# Editing an antibody Fv against the competence protein TfoX

Target, bacterial TfoX (possibly a single domain): MSKPLQNDLPGLGPKSLAMLAAAGIHDRAALQRLGAVAAYLQIKRAGQPPSLNLLWALEGALTGQHWQTVAREERTRLLLTLDAAQHPPSP

Starting Fv: VH: QVQLVQSGAEVKKPGASVKVSCKGSGYTFTDYAIHWVRQAPGQRLEWIGEIDPEDGKAKYNQKFKGRVTLTVDISASTAYMELSSLRSEDTAVYYCARELHLKLLTIWGQGTLVTVSS VL: DVVMTQSPLSLPVTPGEPASISCRSSQSVLGNNDKNYLNWYLQKPGQSPQLLIYGGSNRLSGVPDRFSGSGSGTDFTLKISRVEAEDVGVYYCMQGVQLPPTFGQGTKVEIK

Modelled complex:
Amino acid sequence: MSKPLQNDLPGLGPKSLAMLAAAGIHDRAALQRLGAVAAYLQIKRAGQPPSLNLLWALEGALTGQHWQTVAREERTRLLLTLDAAQHPPSP
Amino acid sequence: QVQLVQSGAEVKKPGASVKVSCKGSGYTFTDYAIHWVRQAPGQRLEWIGEIDPEDGKAKYNQKFKGRVTLTVDISASTAYMELSSLRSEDTAVYYCARELHLKLLTIWGQGTLVTVSS
Amino acid sequence: DVVMTQSPLSLPVTPGEPASISCRSSQSVLGNNDKNYLNWYLQKPGQSPQLLIYGGSNRLSGVPDRFSGSGSGTDFTLKISRVEAEDVGVYYCMQGVQLPPTFGQGTKVEIK
């Protein structure tokens, strides 16, 4: 029984999987607990600034959508979530 | 953390030019378009133009045709708006704003007062 | 240009009472993607505008649920179910479907 780890995260290539691993995100369960936006930010904090294409791909891996469909259909929702996570509420 | 910080207030004479800066921080500057919007005292908001920092291409409100130039300095994460041939009617607070998507202006600079008087 | 018309232009409100602001566009703000390019901004005294509602009805994260938007095409409404002191300021609708994006005249909400 051999299922590559990549099959659990469809649409993520070796570079993206390496970025996840470098940020401490090692499987689908970890990615799913974080969600795409939090994972994107965790990768950003780990050093290398990722493009928004990574954000679309992370969401697509979790939802089963192609990253281009995510970029077209979910862009506003994901970017508003990203902005909210980067703008903590004022005291 | 994500913010746009604008240059300070300016006082200009009619016929002069003004250049307002808008520095973005806390995000990847080239991922989002920068818009410029002004507000004369007691008046509604008025869109001036937008610029895509990745390719430097700008779109302008035709009302300002020939008088406004939008530019970026990617290495400084800074956008600029230059307005020439100033008139007293150009007295306003000038804002930069970051477009998230579909003309949603979610992050705004603090505003720059430009006063044009003789 | 698409003309955006708000009413009322001045809205004094007793704290705890509802407020309703109408925005009408001279042309449909429905884009080819079937989304309404209609946003609501609040400008509090001395501050920059802040986005509250996008797409006619979608509330930004962190905006209190007493704010709601409705409408489609050319006719939109912003409602505040119970106005609080922090809600004072000028409310603007804005269309983003055509260049130039245009704003309404503003509705000044104040406590009486």
């Amino acid at each position: 029984m051999s299922k590559p780890l990549q099959n659990d995260l469809p649409g993520l290539g070796p570079k993206s999987l390496a970025m996840l691993a470098a940020a401490g995100i090692h499987d689908r369960a970890a990615l799913q607990r974080l969600g795409a936006v939090a994972a994107y930010l965790q990768i950003k904090r780990a050093g290398q600034p990722p493009s928004l294409n990574l954000l679309w791909a992370l969401e697509g891996a979790l939802t089963g959508q192609h990253w281009q469909t995510v970029a077209r259909e979910e862009r506003t929702r994901l970017l508003l979530t990203l902005d909210a996570a980067q703008h903590p509420p004022s005291p | 953390q994500v913010q746009l910080v604008q240059s300070g207030a300016e006082v200009k004479k009619p016929g002069a030019s003004v250049k307002v800066s808008c520095k973005g921080s806390g995000y990847t500057f080239t991922d989002y378009a920068i818009h410029w919007v002004r507000q004369a005292p007691g008046q509604r908001l008025e869109w001036i133009g937008e610029i895509d920092p990745e390719d430097g291409k700008a779109k302008y409100n035709q009302k300002f045709k020939g008088r406004v130039t939008l530019t970026v300095d990617i290495s400084a994460s800074t956008a600029y708006m230059e307005l020439s041939s100033l008139r007293s009617e150009d007295t306003a607070v000038y804002y930069c704003a970051r477009e998230l998507h579909l003309k949603l202006l979610t992050i705004w600079g603090q505003g720059t007062l430009v006063t044009v008087s003789s | 240009d698409v003309v955006m018309t708000q009413s009322p232009l001045s809205l004094p409100v007793t704290p705890g009472e509802p407020a309703s602001i109408s925005c009408r566009s001279s042309q449909s703000v429905l884009g080819n993607n079937d989304k309404n390019y209609l946003n609501w901004y609040l400008q509090k005294p001395g501050q920059s505008p802040q986005l509250l509602i996008y797409g006619g009805s979608n509330r930004l994260s962190g905006v209190p649920d007493r704010f709601s938007g409705s409408g489609s095409g050319t006719d939109f409404t912003l409602k505040i179910s119970r106005v609080e002191a922090e809600d004072v300021g000028v409310y603007y609708c804005m269309q983003g479907v055509q260049l130039p994006p245009t704003f309404g005249q503003g509705t000044k909400v104040e406590i009486k």

Numbering is sequential along each chain and follows no antibody scheme. All structures and outcomes here are computed predictions, not experimental measurements.

The site is largely helical. Target Leu79 and Leu80 form a hydrophobic patch, flanked by Arg75, Thr76 and Asp83, which the starting Fv covers with CDR-H3 and part of the light chain. CDR-H1 reaches target Lys44 and Leu52, on either side of a short loop.

## 1. Heavy-chain L100I

Heavy-chain L100I is expected to enhance affinity. Like leucine, isoleucine at this CDR-H3 position rests on target Leu79 and Leu80, and it adds a backbone hydrogen bond to target Arg75, although heavy-chain Val2 lets go of target His87. Branching nearer the backbone may settle the loop while preserving the hydrophobic fit. This variant becomes the current lead.

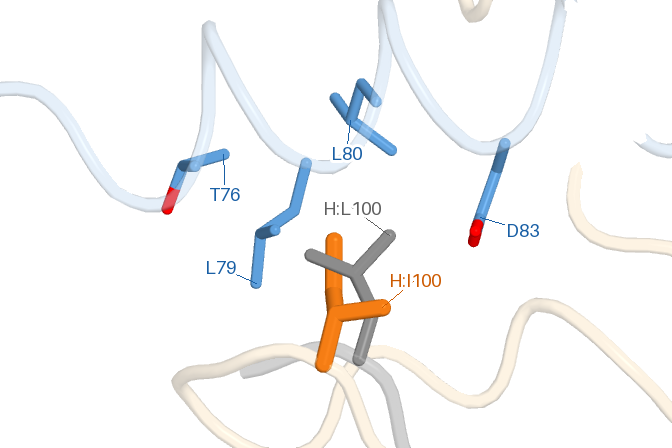
Heavy-chain L100I, with the old side chain gray, the new one orange, and target Thr76, Leu79, Leu80 and Asp83 blue. The close-ups each come from a single predicted structure, whose polar contacts are dashed; the text counts only contacts that most of the models share.

## 2. Heavy-chain Y32I + I100Y

Heavy-chain Y32I + I100Y ranks far worse than the current lead. Before the edits, Tyr32 lies against target Leu52 and Ile100 covers the leucine patch; afterward, the Fv cannot be placed reliably. Removing one ring or crowding in another could be responsible.

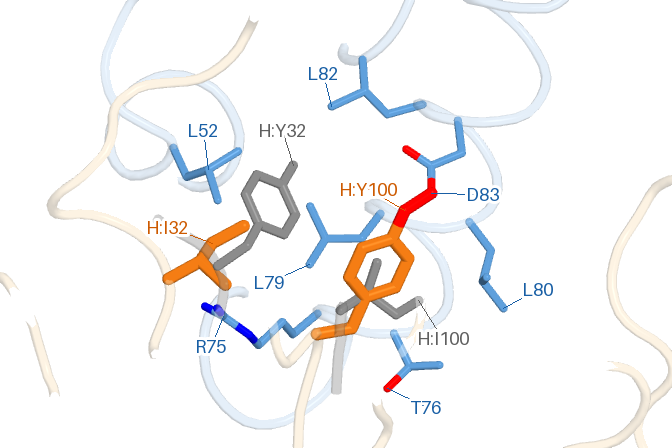
Heavy-chain Y32I + I100Y with target residues including Leu52, Leu79 and Leu80.

## 3. Heavy-chain G26D + D31Y

The modelled interaction gets weaker with heavy-chain G26D + D31Y. In the current lead's CDR-H1, the Gly26 backbone hydrogen-bonds to target Lys44, while Asp31 touches target Ser51 and Leu52 and bonds to the latter's backbone. The variant's contacts are uncertain. Tyrosine may be too large to replace aspartate, but neither edit is tested alone.

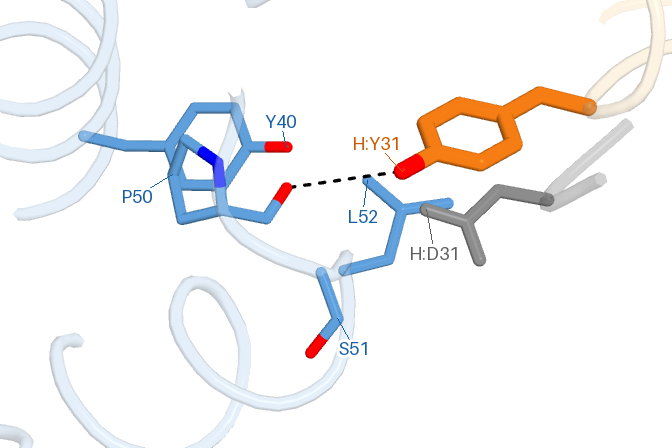
Heavy-chain D31Y beside target Tyr40, Pro50, Ser51 and Leu52.

## 4. Heavy-chain T28I

Heavy-chain T28I is predicted to be deleterious. Thr28, in CDR-H1, hydrogen-bonds to the backbone of target Pro49 and Pro50. No dependable binding geometry emerges with isoleucine, which is similarly branched but has no hydroxyl. The target loop probably needs a hydrogen-bond donor here.

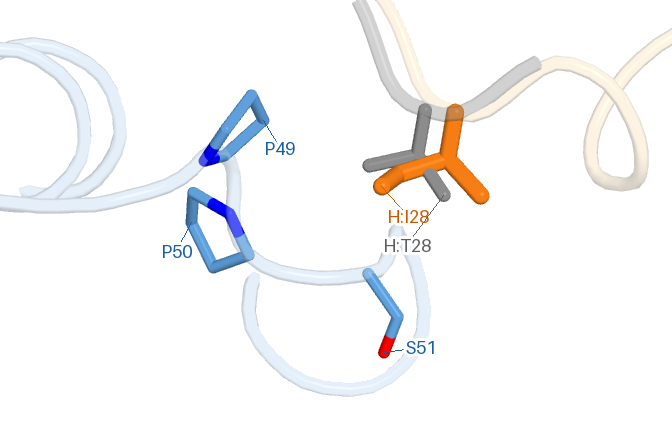
Heavy-chain T28I beside target Pro49, Pro50 and Ser51.

## 5. Heavy-chain I107N

Heavy-chain I107N is expected to reduce affinity sharply. Ile107, at the end of CDR-H3, leans on target His87, whereas the asparagine variant has no trustworthy placement. A polar amide may be a poor substitute for nonpolar bulk, either against the histidine ring or in supporting the loop.

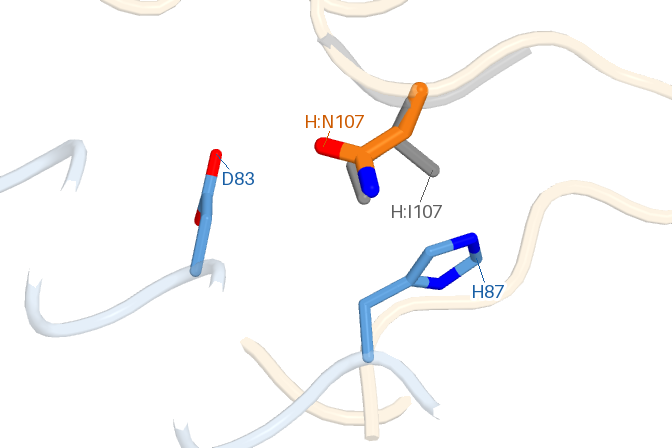
Heavy-chain I107N laid onto the earlier pose, with target Asp83 and His87.

## 6. Heavy-chain Y27F + E54K

Heavy-chain Y27F + E54K ranks far better. In CDR-H1, Tyr27 grazes target Lys44 and Pro49, and Phe27 grazes only Pro49. Position 54, in CDR-H2, makes no lasting target contact with either charge. Heavy-chain His101 gains a hydrogen bond to target Thr76, but the edited residues' own contacts do not explain so large a change. Both edits enter the current lead.

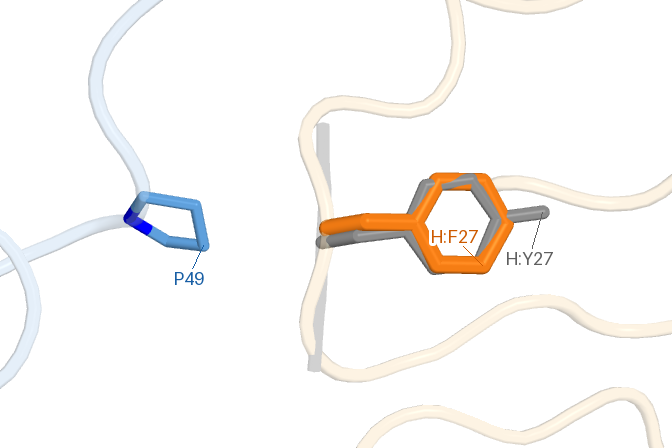
Heavy-chain Y27F near target Pro49.

## 7. Heavy-chain T106Y + light-chain L60Y

With heavy-chain T106Y + light-chain L60Y, the modelled interaction gets much weaker. Heavy-chain Thr106 in CDR-H3 hydrogen-bonds to target Asp83, and light-chain Leu60 in CDR-L2 sits against target Leu80. The edited complex is too uncertain to interpret, though either tyrosine might overfill its space.

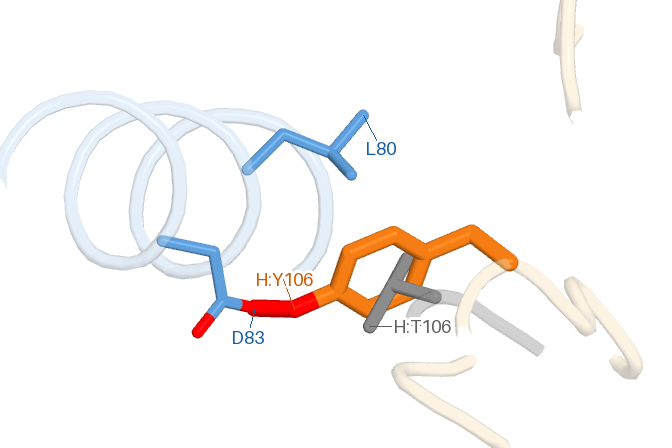
Heavy-chain T106Y with target Leu80 and Asp83.

## 8. Heavy-chain I100M

Heavy-chain I100M is predicted to be strongly deleterious. Methionine still covers target Leu79 and Leu80 and even reaches Asp83. However, heavy-chain positions 100 and 31 lose their backbone hydrogen bonds to target Arg75. Hydrophobicity alone seems insufficient: isoleucine may support a backbone arrangement that methionine and leucine favor less.

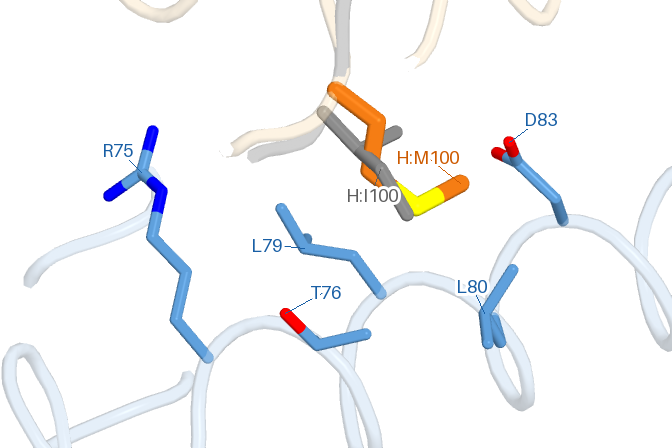
Heavy-chain I100M among target Arg75, Thr76, Leu79, Leu80 and Asp83.

## 9. Heavy-chain G26L + I100H

Heavy-chain G26L + I100H ranks far worse. The edits fall where the Fv meets target Lys44 and the leucine patch, and they leave its position unresolved. Polar histidine plausibly suits that patch poorly, although leucine in place of flexible Gly26 could also cost something.

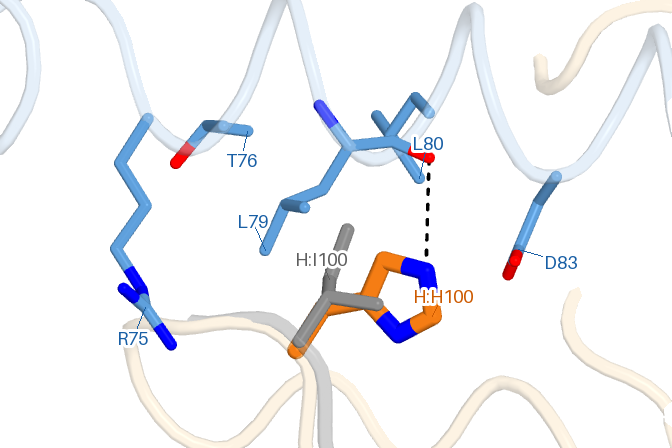
Heavy-chain I100H among target Arg75, Thr76, Leu79, Leu80 and Asp83.

## 10. Heavy-chain Y32F + R98T

Heavy-chain Y32F + R98T is expected to reduce affinity greatly. Tyr32 contacts target Leu52, and Arg98 in CDR-H3 forms a salt bridge with target Asp83. The new contacts cannot be assigned reliably. Phenylalanine keeps the ring while threonine removes the charge, making R98T the likelier, though unproven, cause.

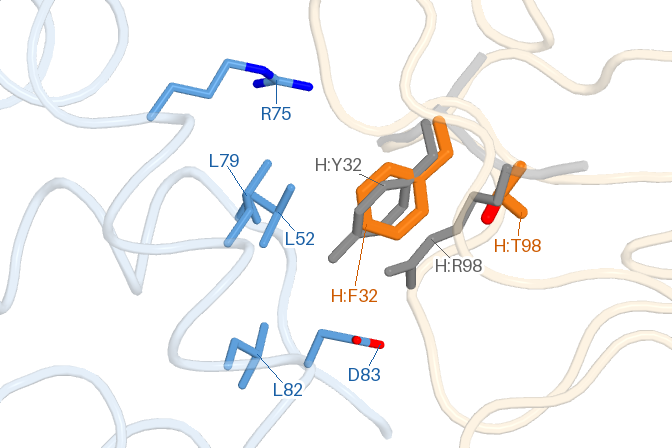
Heavy-chain Y32F + R98T with target residues including Leu52 and Asp83.

## 11. Heavy-chain F27T

Heavy-chain F27T makes the modelled interaction much weaker. Phe27 only brushes target Pro49, yet threonine leaves the Fv without a clear docking position. Direct contact explains little, so the large ring may instead help shape CDR-H1.

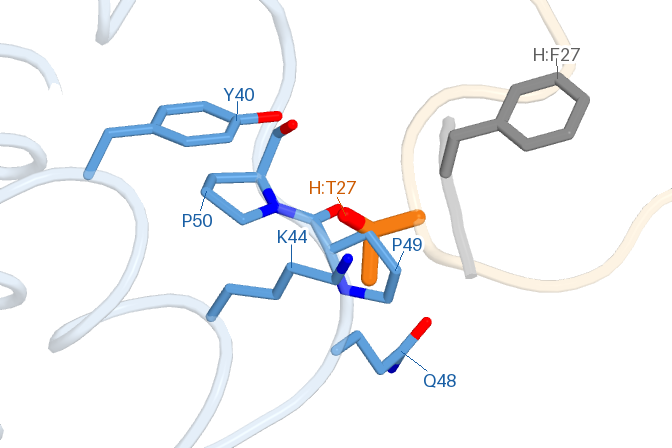
Heavy-chain F27T laid onto the earlier pose, near target Tyr40, Lys44 and Pro49.

## 12. Heavy-chain F27M + light-chain S61N

Heavy-chain F27M + light-chain S61N ranks worse. Methionine retains the glancing contact with target Pro49, and light-chain Asn61 in CDR-L2 presses against target Ala84, which serine only skims. These contacts do not account for the decline; loss of the aromatic ring is one possibility.

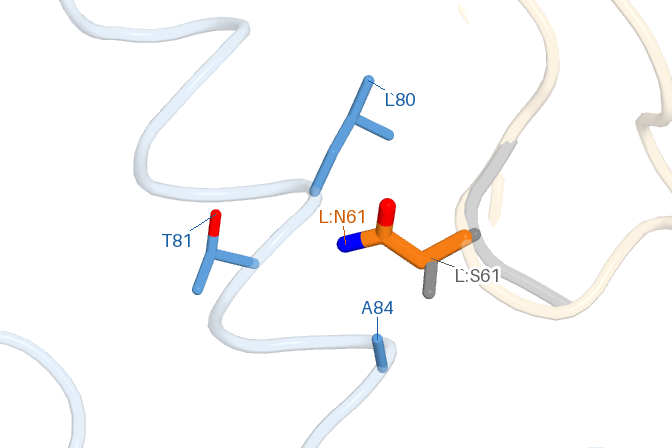
Light-chain S61N beside target Leu80, Thr81 and Ala84.

## 13. Heavy-chain D31I + I107Q

Heavy-chain D31I + I107Q is predicted to be highly deleterious. Ile31 still touches target Leu52 but lacks Asp31's hydrogen bonds to that residue's backbone and to target Arg75. Gln107 loses the contact with target His87. The Fv also shifts, undoing the links from heavy-chain Val2, Gly26 and Thr28 to target Gln86, Lys44 and Pro49, respectively. Either edit could trigger this wider disruption.

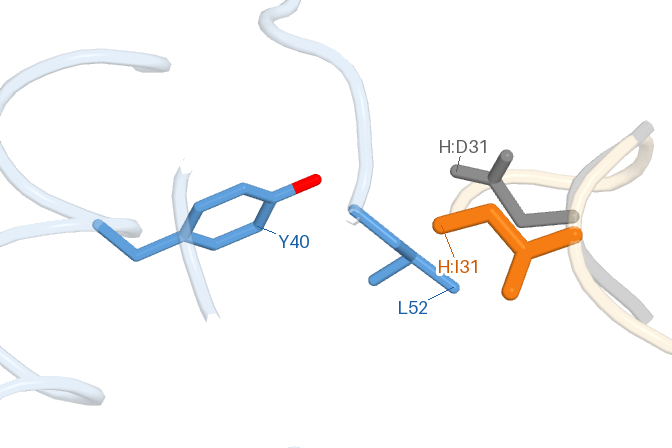
Heavy-chain D31I with target Tyr40 and Leu52, the old binder laid onto the new pose.

## 14. Heavy-chain F27Y + light-chain G31F

Heavy-chain F27Y + light-chain G31F is expected to reduce affinity. The restored tyrosine grazes target Pro49 as phenylalanine does, and light-chain position 31 in CDR-L1 has no stable target contact before or after. The contacts offer no explanation. The result fits a preference for heavy-chain Phe27 without isolating it.

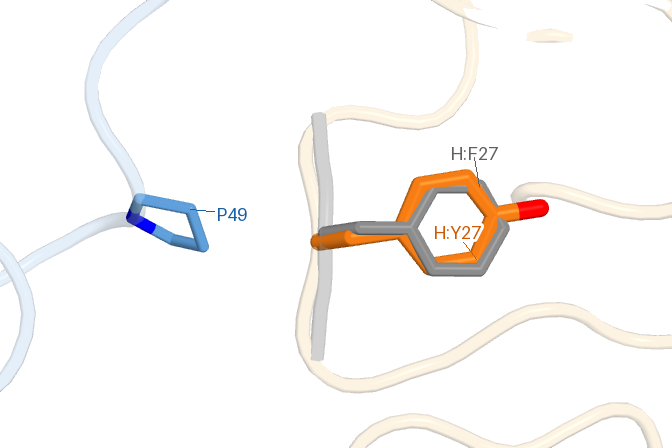
Heavy-chain F27Y near target Pro49.

## 15. Heavy-chain G26D + L105F

The modelled interaction gets stronger with heavy-chain G26D + L105F. Asp26 keeps the backbone hydrogen bond to target Lys44 and adds a salt bridge to it. Position 105 in CDR-H3 has no steady hold on the target either way, and light-chain Tyr54 loses contact with target Thr76.

Charge pairing is the most apparent explanation, which would implicate D31Y in variant 3, but Phe105 may contribute indirectly. Both edits join the current lead.

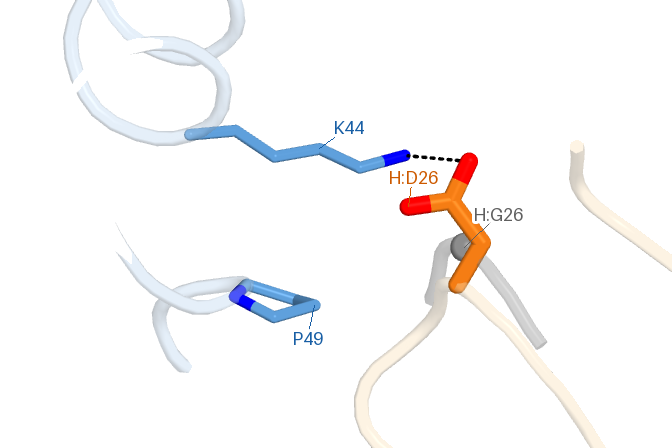
Heavy-chain G26D beside target Lys44 and Pro49.

## 16. Heavy-chain A33P

Heavy-chain A33P is predicted to be neutral. Unlike alanine, proline at this CDR-H1 position just reaches target Arg75, while heavy-chain Thr28 loses its packing against target Ser51. These small changes may offset each other, and the current lead stays.

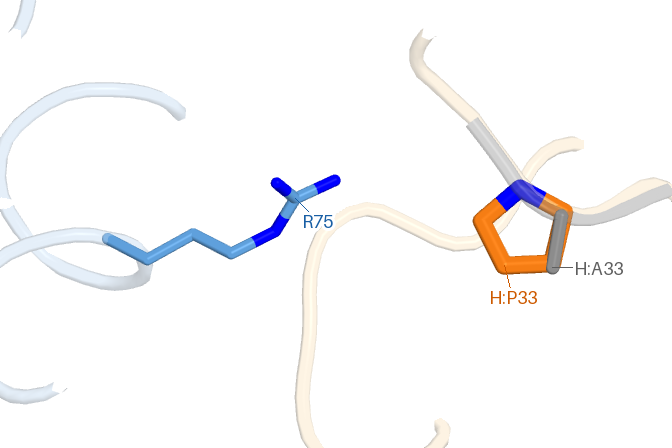
Heavy-chain A33P near target Arg75.

## 17. Heavy-chain F27M + D31A

Heavy-chain F27M + D31A ranks far worse. Neither new residue engages the target steadily, so Asp31's bonds to target Leu52 and Arg75 disappear. Heavy-chain Thr28 also detaches from target Pro49, Pro50 and Ser51. The milder decline of variant 12, which shares F27M, points toward D31A, although the backgrounds differ.

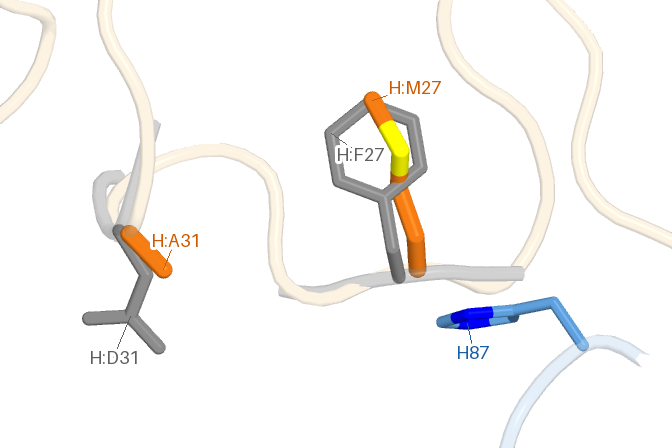
Heavy-chain F27M + D31A with target His87, the old binder laid onto the new pose.

## 18. Heavy-chain K103G + light-chain P101L

Heavy-chain K103G + light-chain P101L ranks about the same and is not kept. These positions, in CDR-H3 and CDR-L3, lack persistent target contacts before and after. Heavy-chain His101 loses its packing against target Arg75 and its hydrogen bond to target Thr76, suggesting that these are dispensable or compensated for.

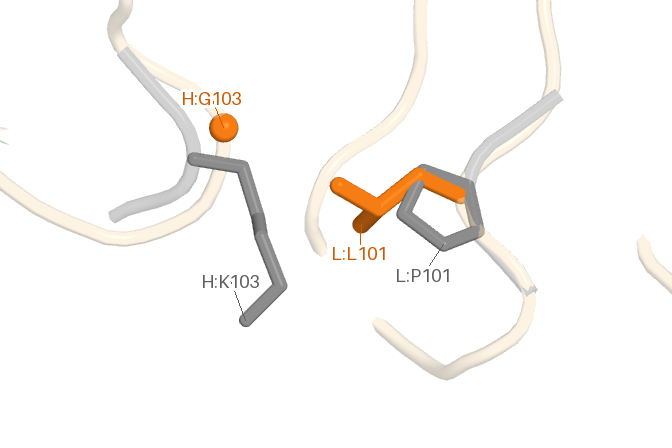
Heavy-chain K103G + light-chain P101L, with no target residue close enough to draw.

## The resulting design

The best design is variant 15, carrying heavy-chain G26D + Y27F + E54K + L100I + L105F. It ranks far better than the start, and its interface is predicted with moderate confidence.

Final Fv: VH: QVQLVQSGAEVKKPGASVKVSCKGSDFTFTDYAIHWVRQAPGQRLEWIGEIDPKDGKAKYNQKFKGRVTLTVDISASTAYMELSSLRSEDTAVYYCAREIHLKLFTIWGQGTLVTVSS VL: DVVMTQSPLSLPVTPGEPASISCRSSQSVLGNNDKNYLNWYLQKPGQSPQLLIYGGSNRLSGVPDRFSGSGSGTDFTLKISRVEAEDVGVYYCMQGVQLPPTFGQGTKVEIK

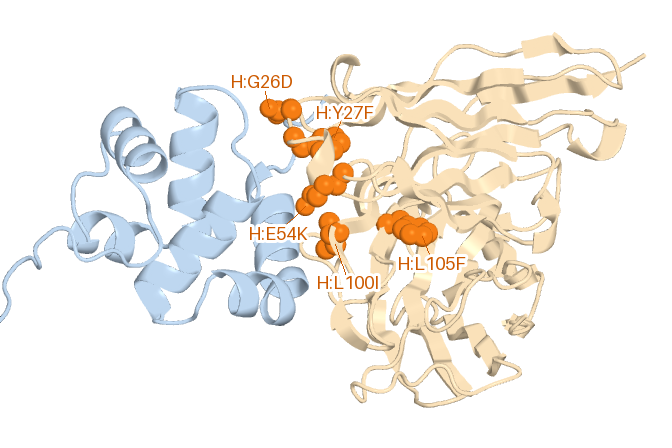
The final complex, with the target pale blue, the binder pale orange and side chains that differ from the start as orange spheres.

## What TfoX wants from a binder

At target Leu79 and Leu80, the predictions favor branched hydrophobic packing. Isoleucine outranks leucine and methionine at heavy-chain position 100, and heavy-chain Leu104 and light-chain Tyr54 help cover target Leu80. Nearby, target Asp83 pairs with a positive charge and a small hydroxyl side chain, heavy-chain Arg98 and Thr106, though neither is edited alone.

From target Lys44 to Leu52, the predictions favor short polar side chains: heavy-chain Asp26 for the lysine, and Thr28 and Asp31 for the target backbone. Heavy-chain Tyr32 supplies packing against target Leu52. Heavy-chain Phe27 and Ile107 also appear worth keeping, although neither is a main contact in the final model. The separate contributions of heavy-chain Lys54 and Phe105 remain unknown.

The predictions disfavor removing hydrogen-bonding groups at heavy-chain positions 28 and 31, or putting small polar residues at 27 and 107. Less certainly, since the evidence comes from paired edits, they also disfavor losing the charge at heavy-chain position 98 or placing rings at 100 and 106.